Designing an antibody against a Capnocytophaga plasmid stabilisation protein

The target is a plasmid stabilisation system protein from Capnocytophaga, or possibly one domain of it. The site is mainly helical, with adjoining loops and strands.

Target sequence: MKVKWTQEAERNYNDTLDYWDERNGSFSYSDKITKALIDLEKEISIDPYALSYYNKDLNIYRRTILKGKFLVYYKVDKEKNIIEIRHFRSSKQKPLF

Starting antibody Fv: VH: QVQLVQSGAEVKKPGSSVKVSCKASGGSSDDLNISWVRQAPGQGLEYLGWIDADYGKIKYNEKFKGRVTITADKSTSTAYMELSSLRSEDTAVYYCARGGDYDDPDGRGFAYWGQGTMVTVSS VL: DVVMTQSPLSLPVTLGQPASISCRSSQSVLHNSDRNKLYWFQQRPGQSPRRLIYKASNRVSGVPDRFSGSGSGTDFTLKISRVEAEDVGVYYCMQSLEMPRTFGQGTKLEIK

A model of the two together, with the target as the first chain:
Amino acid sequence: MKVKWTQEAERNYNDTLDYWDERNGSFSYSDKITKALIDLEKEISIDPYALSYYNKDLNIYRRTILKGKFLVYYKVDKEKNIIEIRHFRSSKQKPLF
Amino acid sequence: QVQLVQSGAEVKKPGSSVKVSCKASGGSSDDLNISWVRQAPGQGLEYLGWIDADYGKIKYNEKFKGRVTITADKSTSTAYMELSSLRSEDTAVYYCARGGDYDDPDGRGFAYWGQGTMVTVSS
Amino acid sequence: DVVMTQSPLSLPVTLGQPASISCRSSQSVLHNSDRNKLYWFQQRPGQSPRRLIYKASNRVSGVPDRFSGSGSGTDFTLKISRVEAEDVGVYYCMQSLEMPRTFGQGTKLEIK
Repeated sequence: MKVKWTQEAERNYNDTLDYWDERNGSFSYSDKITKALIDLEKEISIDPYALSYYNKDLNIYRRTILKGKFLVYYKVDKEKNIIEIRHFRSSKQKPLF
Repeated sequence: QVQLVQSGAEVKKPGSSVKVSCKASGGSSDDLNISWVRQAPGQGLEYLGWIDADYGKIKYNEKFKGRVTITADKSTSTAYMELSSLRSEDTAVYYCARGGDYDDPDGRGFAYWGQGTMVTVSS
Repeated sequence: DVVMTQSPLSLPVTLGQPASISCRSSQSVLHNSDRNKLYWFQQRPGQSPRRLIYKASNRVSGVPDRFSGSGSGTDFTLKISRVEAEDVGVYYCMQSLEMPRTFGQGTKLEIK
């Protein structure tokens, strides 16, 4: 399935990379986040349901990366064969669910 | 919201040392990562170094390595900057700065600044 | 160290007129071809610095929209569309790509 990002999700992701770049004074952790996210995109493009948590009311799936430190929320459109990443959050933030 | 309160002004003799404190309070986290910046009278800003007390990391501007010591005490949420072998050119306002909390939409570096500590080095 | 060069160093401006400040870095501050590690700060007389812009063009919440940043790589600009009396102060750019973080010399904005 094709993976797409909303503008909000891209902003969330980029803001997260900037935070850790500035806090650490290096790019090593932000690069680690990026690699984990790329790996997650590949996994959900093949099977979007495996290892996910689903919220019926929001009709949204959640997966985590880096031992639960970041949360990735996405919708699955089976008819269009599209996975849309809607939110990217840190575990330090209030989760959607 | 995060507040940074620094220790008071100091007058020092050449060859002595000064230790400036920066107490952090407020915010949605107890993270303690503090940058130190100075400004000589009528001059620009100069970066001294930084500490992340949560991960035990310290980085210095190499110009000051050997004279600057940056430490922190997580239990009091306080960072310290000590400058040794003081010279007249070390006369400056010394600032501490912290990044925003992660849930702050502007949560990048240098979001919060202390009020500054004037250090005067004179004979 | 990355050298940051500001121009002009002194900027007298008539109230209500635009102002433009240039910042040039000795090497690119663009990370991963998408993130310019470039800040703008304002320091009003007698005050601590205040962050205005991050990532070259992102305005901090509460900063008036007459402030805008642009540029990429080595060349950056801070613009004030209509200068107000409260804009008097010194403006600094800073790069955060390389340690140590380094500032420009400052641009003193004054009302004519």

Numbering is sequential along each chain. Antibody residues are labelled heavy or light, and all others belong to the target. Structures and outcomes alike come from computer predictions of the interface, not from measurements. Each trial alters the parent sequence, the best design so far.

The starting antibody has no reliably modelled placement on the target. What does heavy D52N do? It gives a predicted gain and is kept. The asparagine hydrogen-bonds to the backbone of R23, probably because its amide can donate a hydrogen bond where aspartate cannot.

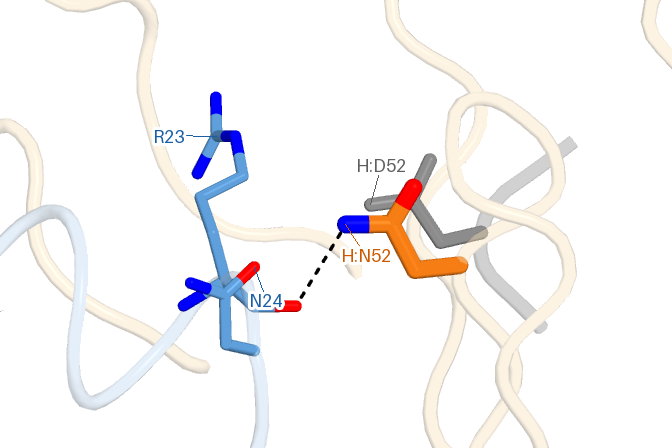
Heavy D52N near target R23 and N24, with the old side chain gray, the new one orange and target residues blue. These views use one predicted model apiece and draw its polar contacts as dashes; the text follows the consensus of the predictions, so the two can differ.

Heavy N52 bonds to R23, heavy Y55 grazes W20 and N24, heavy F110 grazes E22, and light H31 rests against F27. How do heavy N52D, Y55E and F110Q fare with light H31Y? The variant scores below the parent sequence and cannot be placed reliably. Undoing the first replacement may contribute.

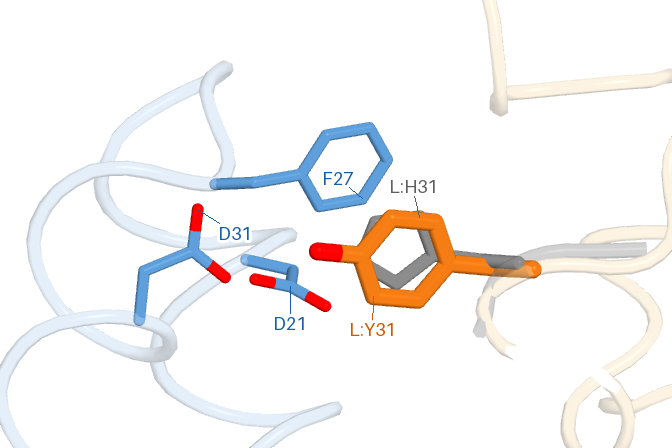
Light H31Y, overlaid on the parent's pose, near target D21, F27 and D31.

Heavy D30 and D103 have no lasting contacts. What follows from heavy D30S, Y55L and D103Y, plus light H31R beside F27? This better predicted binder becomes the parent sequence. Heavy L55 lies against N24, and light R31 keeps F27 while adding a salt bridge to target D31. Heavy Y103 covers K92 and Q93 and bonds to the K92 backbone, as heavy Y102 leaves K92. Heavy S30 stays unengaged. Any of the new contacts could be responsible.

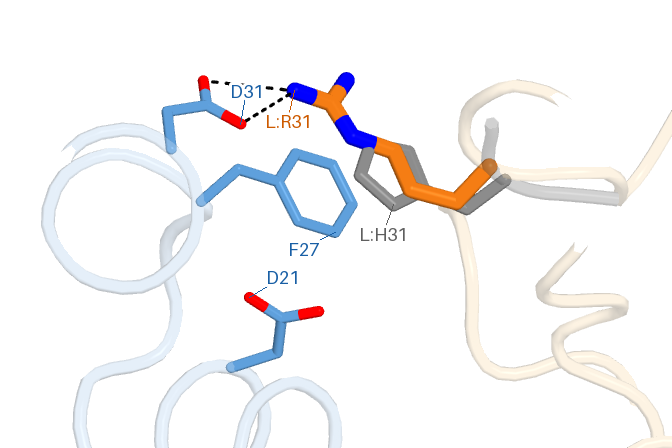
Light H31R near target D21, F27 and D31.

Heavy N33 only brushes E22 and R23, while heavy Y103 covers K92 and Q93. What about heavy N33K with Y103H? The pair is expected to hurt. Lysine meets E22 and R23 more closely and bonds to the E22 backbone, but histidine keeps only K92, and heavy K59 loses its bond to the G25 backbone. These losses seem to outweigh the additions.

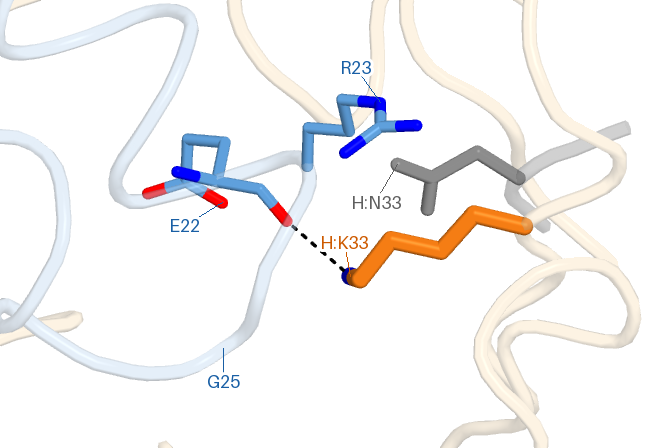
Heavy N33K near target E22, R23 and G25.

Light D34 sits near E10, and light S96 skims E22. What comes of light D34N and S96T? They are predicted to be helpful and carry forward. The asparagine hydrogen-bonds to N14, while the threonine has no regular partner. Relieving repulsion between two acids is a plausible reason, though neither replacement is tested alone.

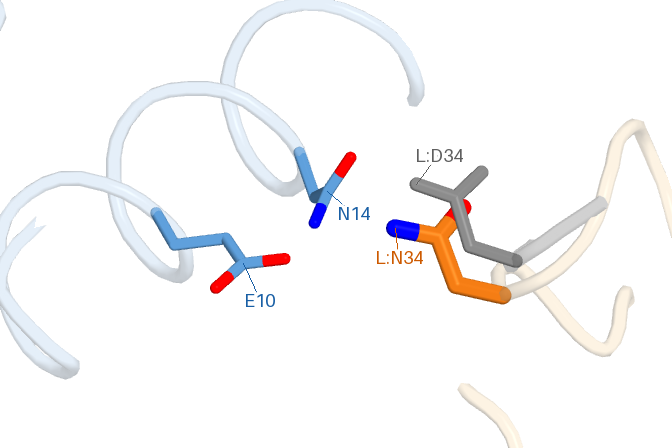
Light D34N near target E10 and N14.

In CDR-H3, heavy Y102 bonds to T16 and nestles among T16, Y19, W20 and S90, while the heavy G109 backbone bonds to E22. Heavy L55 meets N24, and light R31 pairs with target D31. How do heavy L55N, Y102L and G109S perform with light R31H? The predicted loss is large. Leucine reaches only T16 and Y19, heavy N55 scarcely meets the target, and histidine trades the salt bridge for a hydrogen bond. New contacts, including a salt bridge from heavy D54 to R23, apparently cannot compensate.

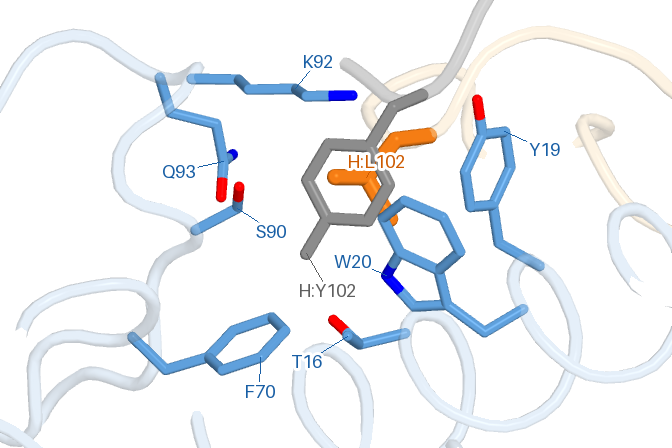
Heavy Y102L near target T16, Y19, W20 and S90.

Heavy N52 and K57 bond to the R23 and N24 backbones, heavy Y102 bonds to T16, and heavy R108 pairs with D15. What happens with heavy N52D, K57I, Y102W and R108L? The result is a poorer predicted binder. Aspartate gains a salt bridge to R23, isoleucine meets N24, tryptophan reaches F70, and leucine lies along D18, Y19 and E22. All four original polar links disappear, suggesting that packing is an inadequate substitute.

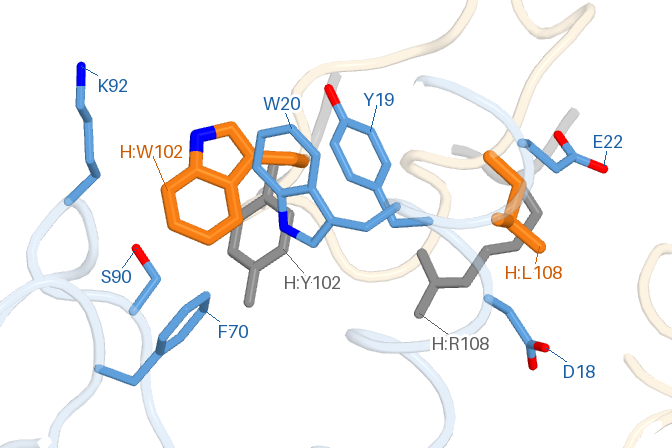
Heavy Y102W and R108L near target D18, Y19, W20, E22 and F70.

Heavy G100 grazes Y19, heavy Y102 and R108 hold T16 and D15, and light K37 forms salt bridges with D18 and D21. What of heavy G100N, Y102D and R108S with light K37F? This variant scores far below the parent sequence, with no dependable placement. Removing two positive charges and adding a negative one probably suits this acidic helix badly.

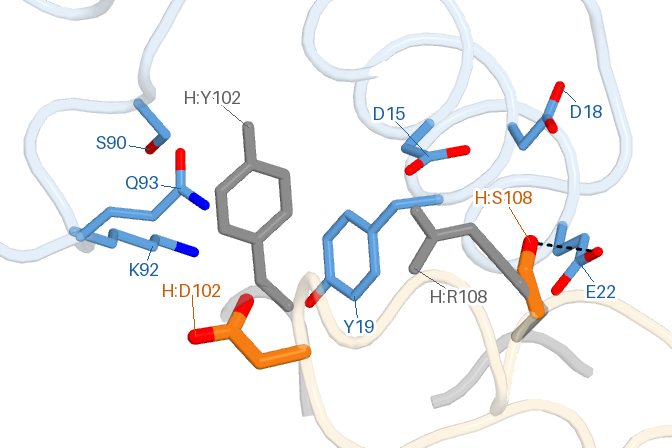
Heavy Y102D and R108S near target D15, D18, Y19 and E22.

Where do heavy Y102F (at T16), Y103D (at K92 and Q93) and G109S (at E22) lead, together with light K37M (at D18 and D21)? They bring a predicted loss. Phenylalanine still packs broadly but lacks the hydroxyl to bond with T16, aspartate disengages, and methionine cannot form salt bridges. Serine preserves the E22 bond, so the other three seem likelier causes.

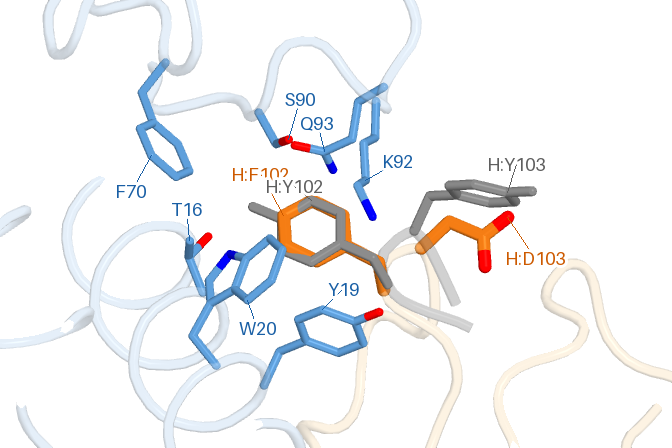
Heavy Y102F and Y103D near target T16, Y19, K92 and Q93.

Heavy I58 has no lasting contact. What if heavy I58T accompanies heavy L55N (at N24), heavy Y102L (at T16) and light R31H (at F27 and target D31)? This is a far poorer predicted binder. The N24 packing, T16 bond and target D31 salt bridge vanish again, and threonine adds no contact. The three replacements shared with the sixth trial are probably responsible, in unknown proportions.

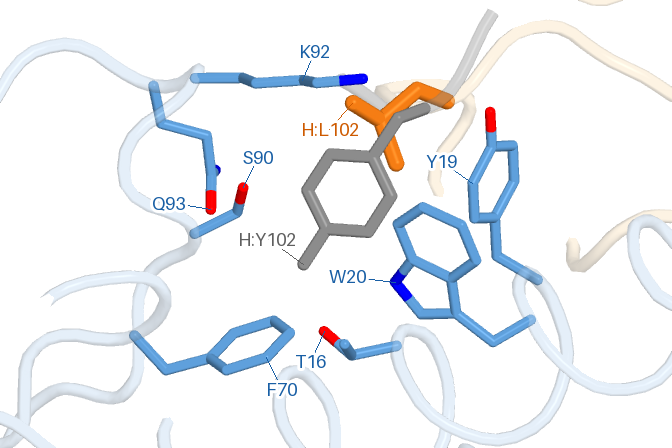
Heavy Y102L near target T16, Y19 and K92.

Neither heavy S29 nor heavy I58 steadily touches the target. What is the effect of heavy S29F with I58V? It is predicted to be harmful. Both positions remain unengaged, but heavy N52 loses its R23 bond, heavy D31 gains one, and heavy L55 shifts from N24 to R23. The loops may have been indirectly reshaped.

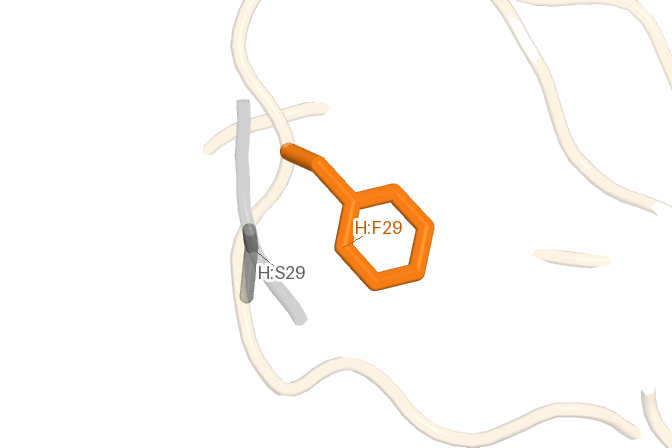
Heavy S29F, with no target residue close enough to draw.

Light R31 contacts F27 and target D31. How does light R31Y alone compare? It scores below the parent sequence. Tyrosine touches both and hydrogen-bonds to the aspartate, but the salt bridge goes, and light N34 and R35 lose N14. Despite new contacts nearby, the position appears to prefer a positive charge.

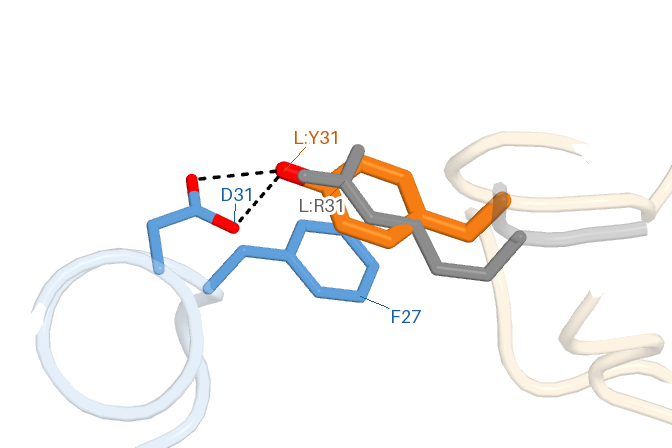
Light R31Y near target F27 and D31.

Heavy F110 and light R101 currently lack consistent contacts. What do heavy F110L and light R101Y bring? They are expected to help and join the parent sequence. Leucine stays off the target and tyrosine merely brushes E22, but heavy R108 gains a salt bridge to E22, so the benefit may be indirect.

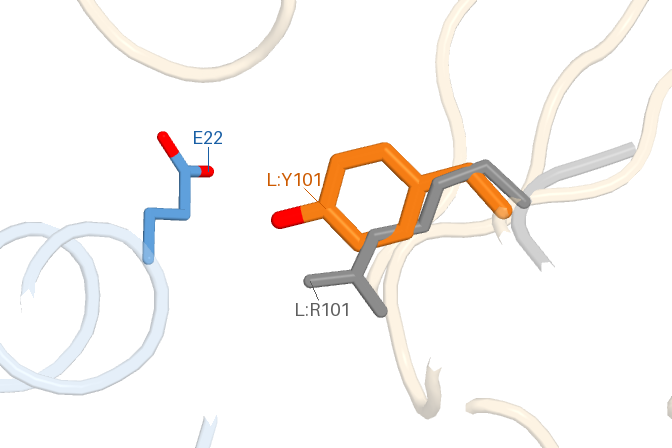
Light R101Y near target E22.

Heavy N52 still bonds to the R23 backbone, and heavy Y102 now touches T16, Y19, S90 and Q93. How does heavy N52D with Y102L turn out? It is a predicted loss. Heavy D52 and D54 both form salt bridges with R23, yet the backbone bond disappears, and leucine gives up S90, Q93 and the T16 bond. Extra charge pairing seems insufficient to repay this.

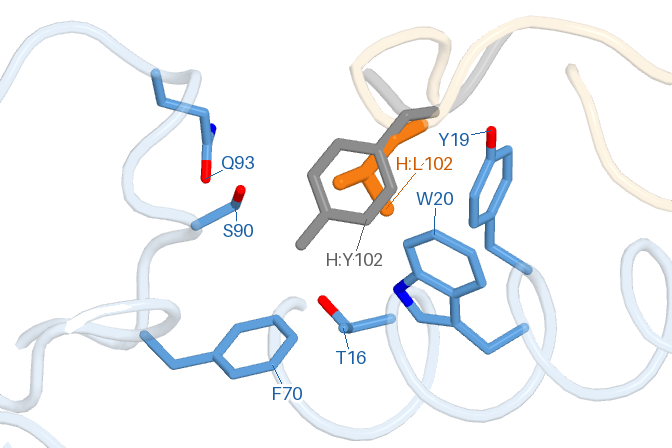
Heavy Y102L near target T16, Y19, S90 and Q93.

What results from heavy S29F and D106E with light S33E and M99I, all at positions without stable contacts? The set yields a predicted gain and is kept. Only the isoleucine reaches the target, grazing G25. Elsewhere, heavy S30 bonds to Y19, light N34 bonds to E10, and light R35 replaces light K55 in packing against D18. These contacts do not reveal which replacement matters.

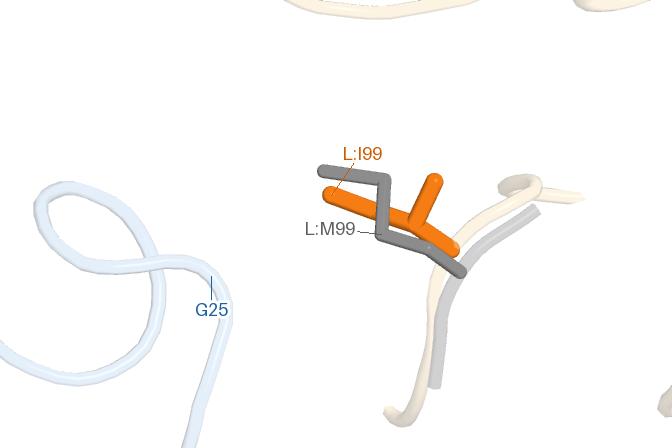
Light M99I near target G25.

That design is the best overall, and a far better predicted binder than the start, with a confidently modelled interface.

Final sequence: VH: QVQLVQSGAEVKKPGSSVKVSCKASGGSFSDLNISWVRQAPGQGLEYLGWINADLGKIKYNEKFKGRVTITADKSTSTAYMELSSLRSEDTAVYYCARGGDYYDPEGRGLAYWGQGTMVTVSS VL: DVVMTQSPLSLPVTLGQPASISCRSSQSVLRNENRNKLYWFQQRPGQSPRRLIYKASNRVSGVPDRFSGSGSGTDFTLKISRVEAEDVGVYYCMQTLEIPYTFGQGTKLEIK

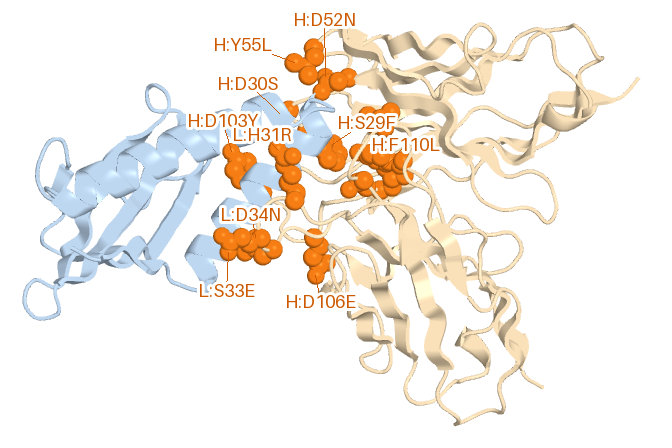
The final complex, with the target pale blue, the antibody pale orange and side chains that differ from the start as orange spheres.

The predictions favor positive side chains facing the target's acids: light R31 at target D31, light R35 and K37 at D18 and D21, light K55 at D15 and D18, and heavy R108 at E22. They favor hydrogen-bond donors along the backbone from R23 to G25, supplied by heavy N33, N52, K57 and K59, with heavy W50 and L55 packing alongside. Heavy Y102 and Y103 combine aromatic packing with hydrogen bonds around T16, Y19, K92 and Q93. Only the preferences for heavy N52 and light R31 rest on single replacements.

The predictions argue against an acid beside E10, aspartate in place of heavy N52, stripping positive charge from the interface, and giving up either of those tyrosines.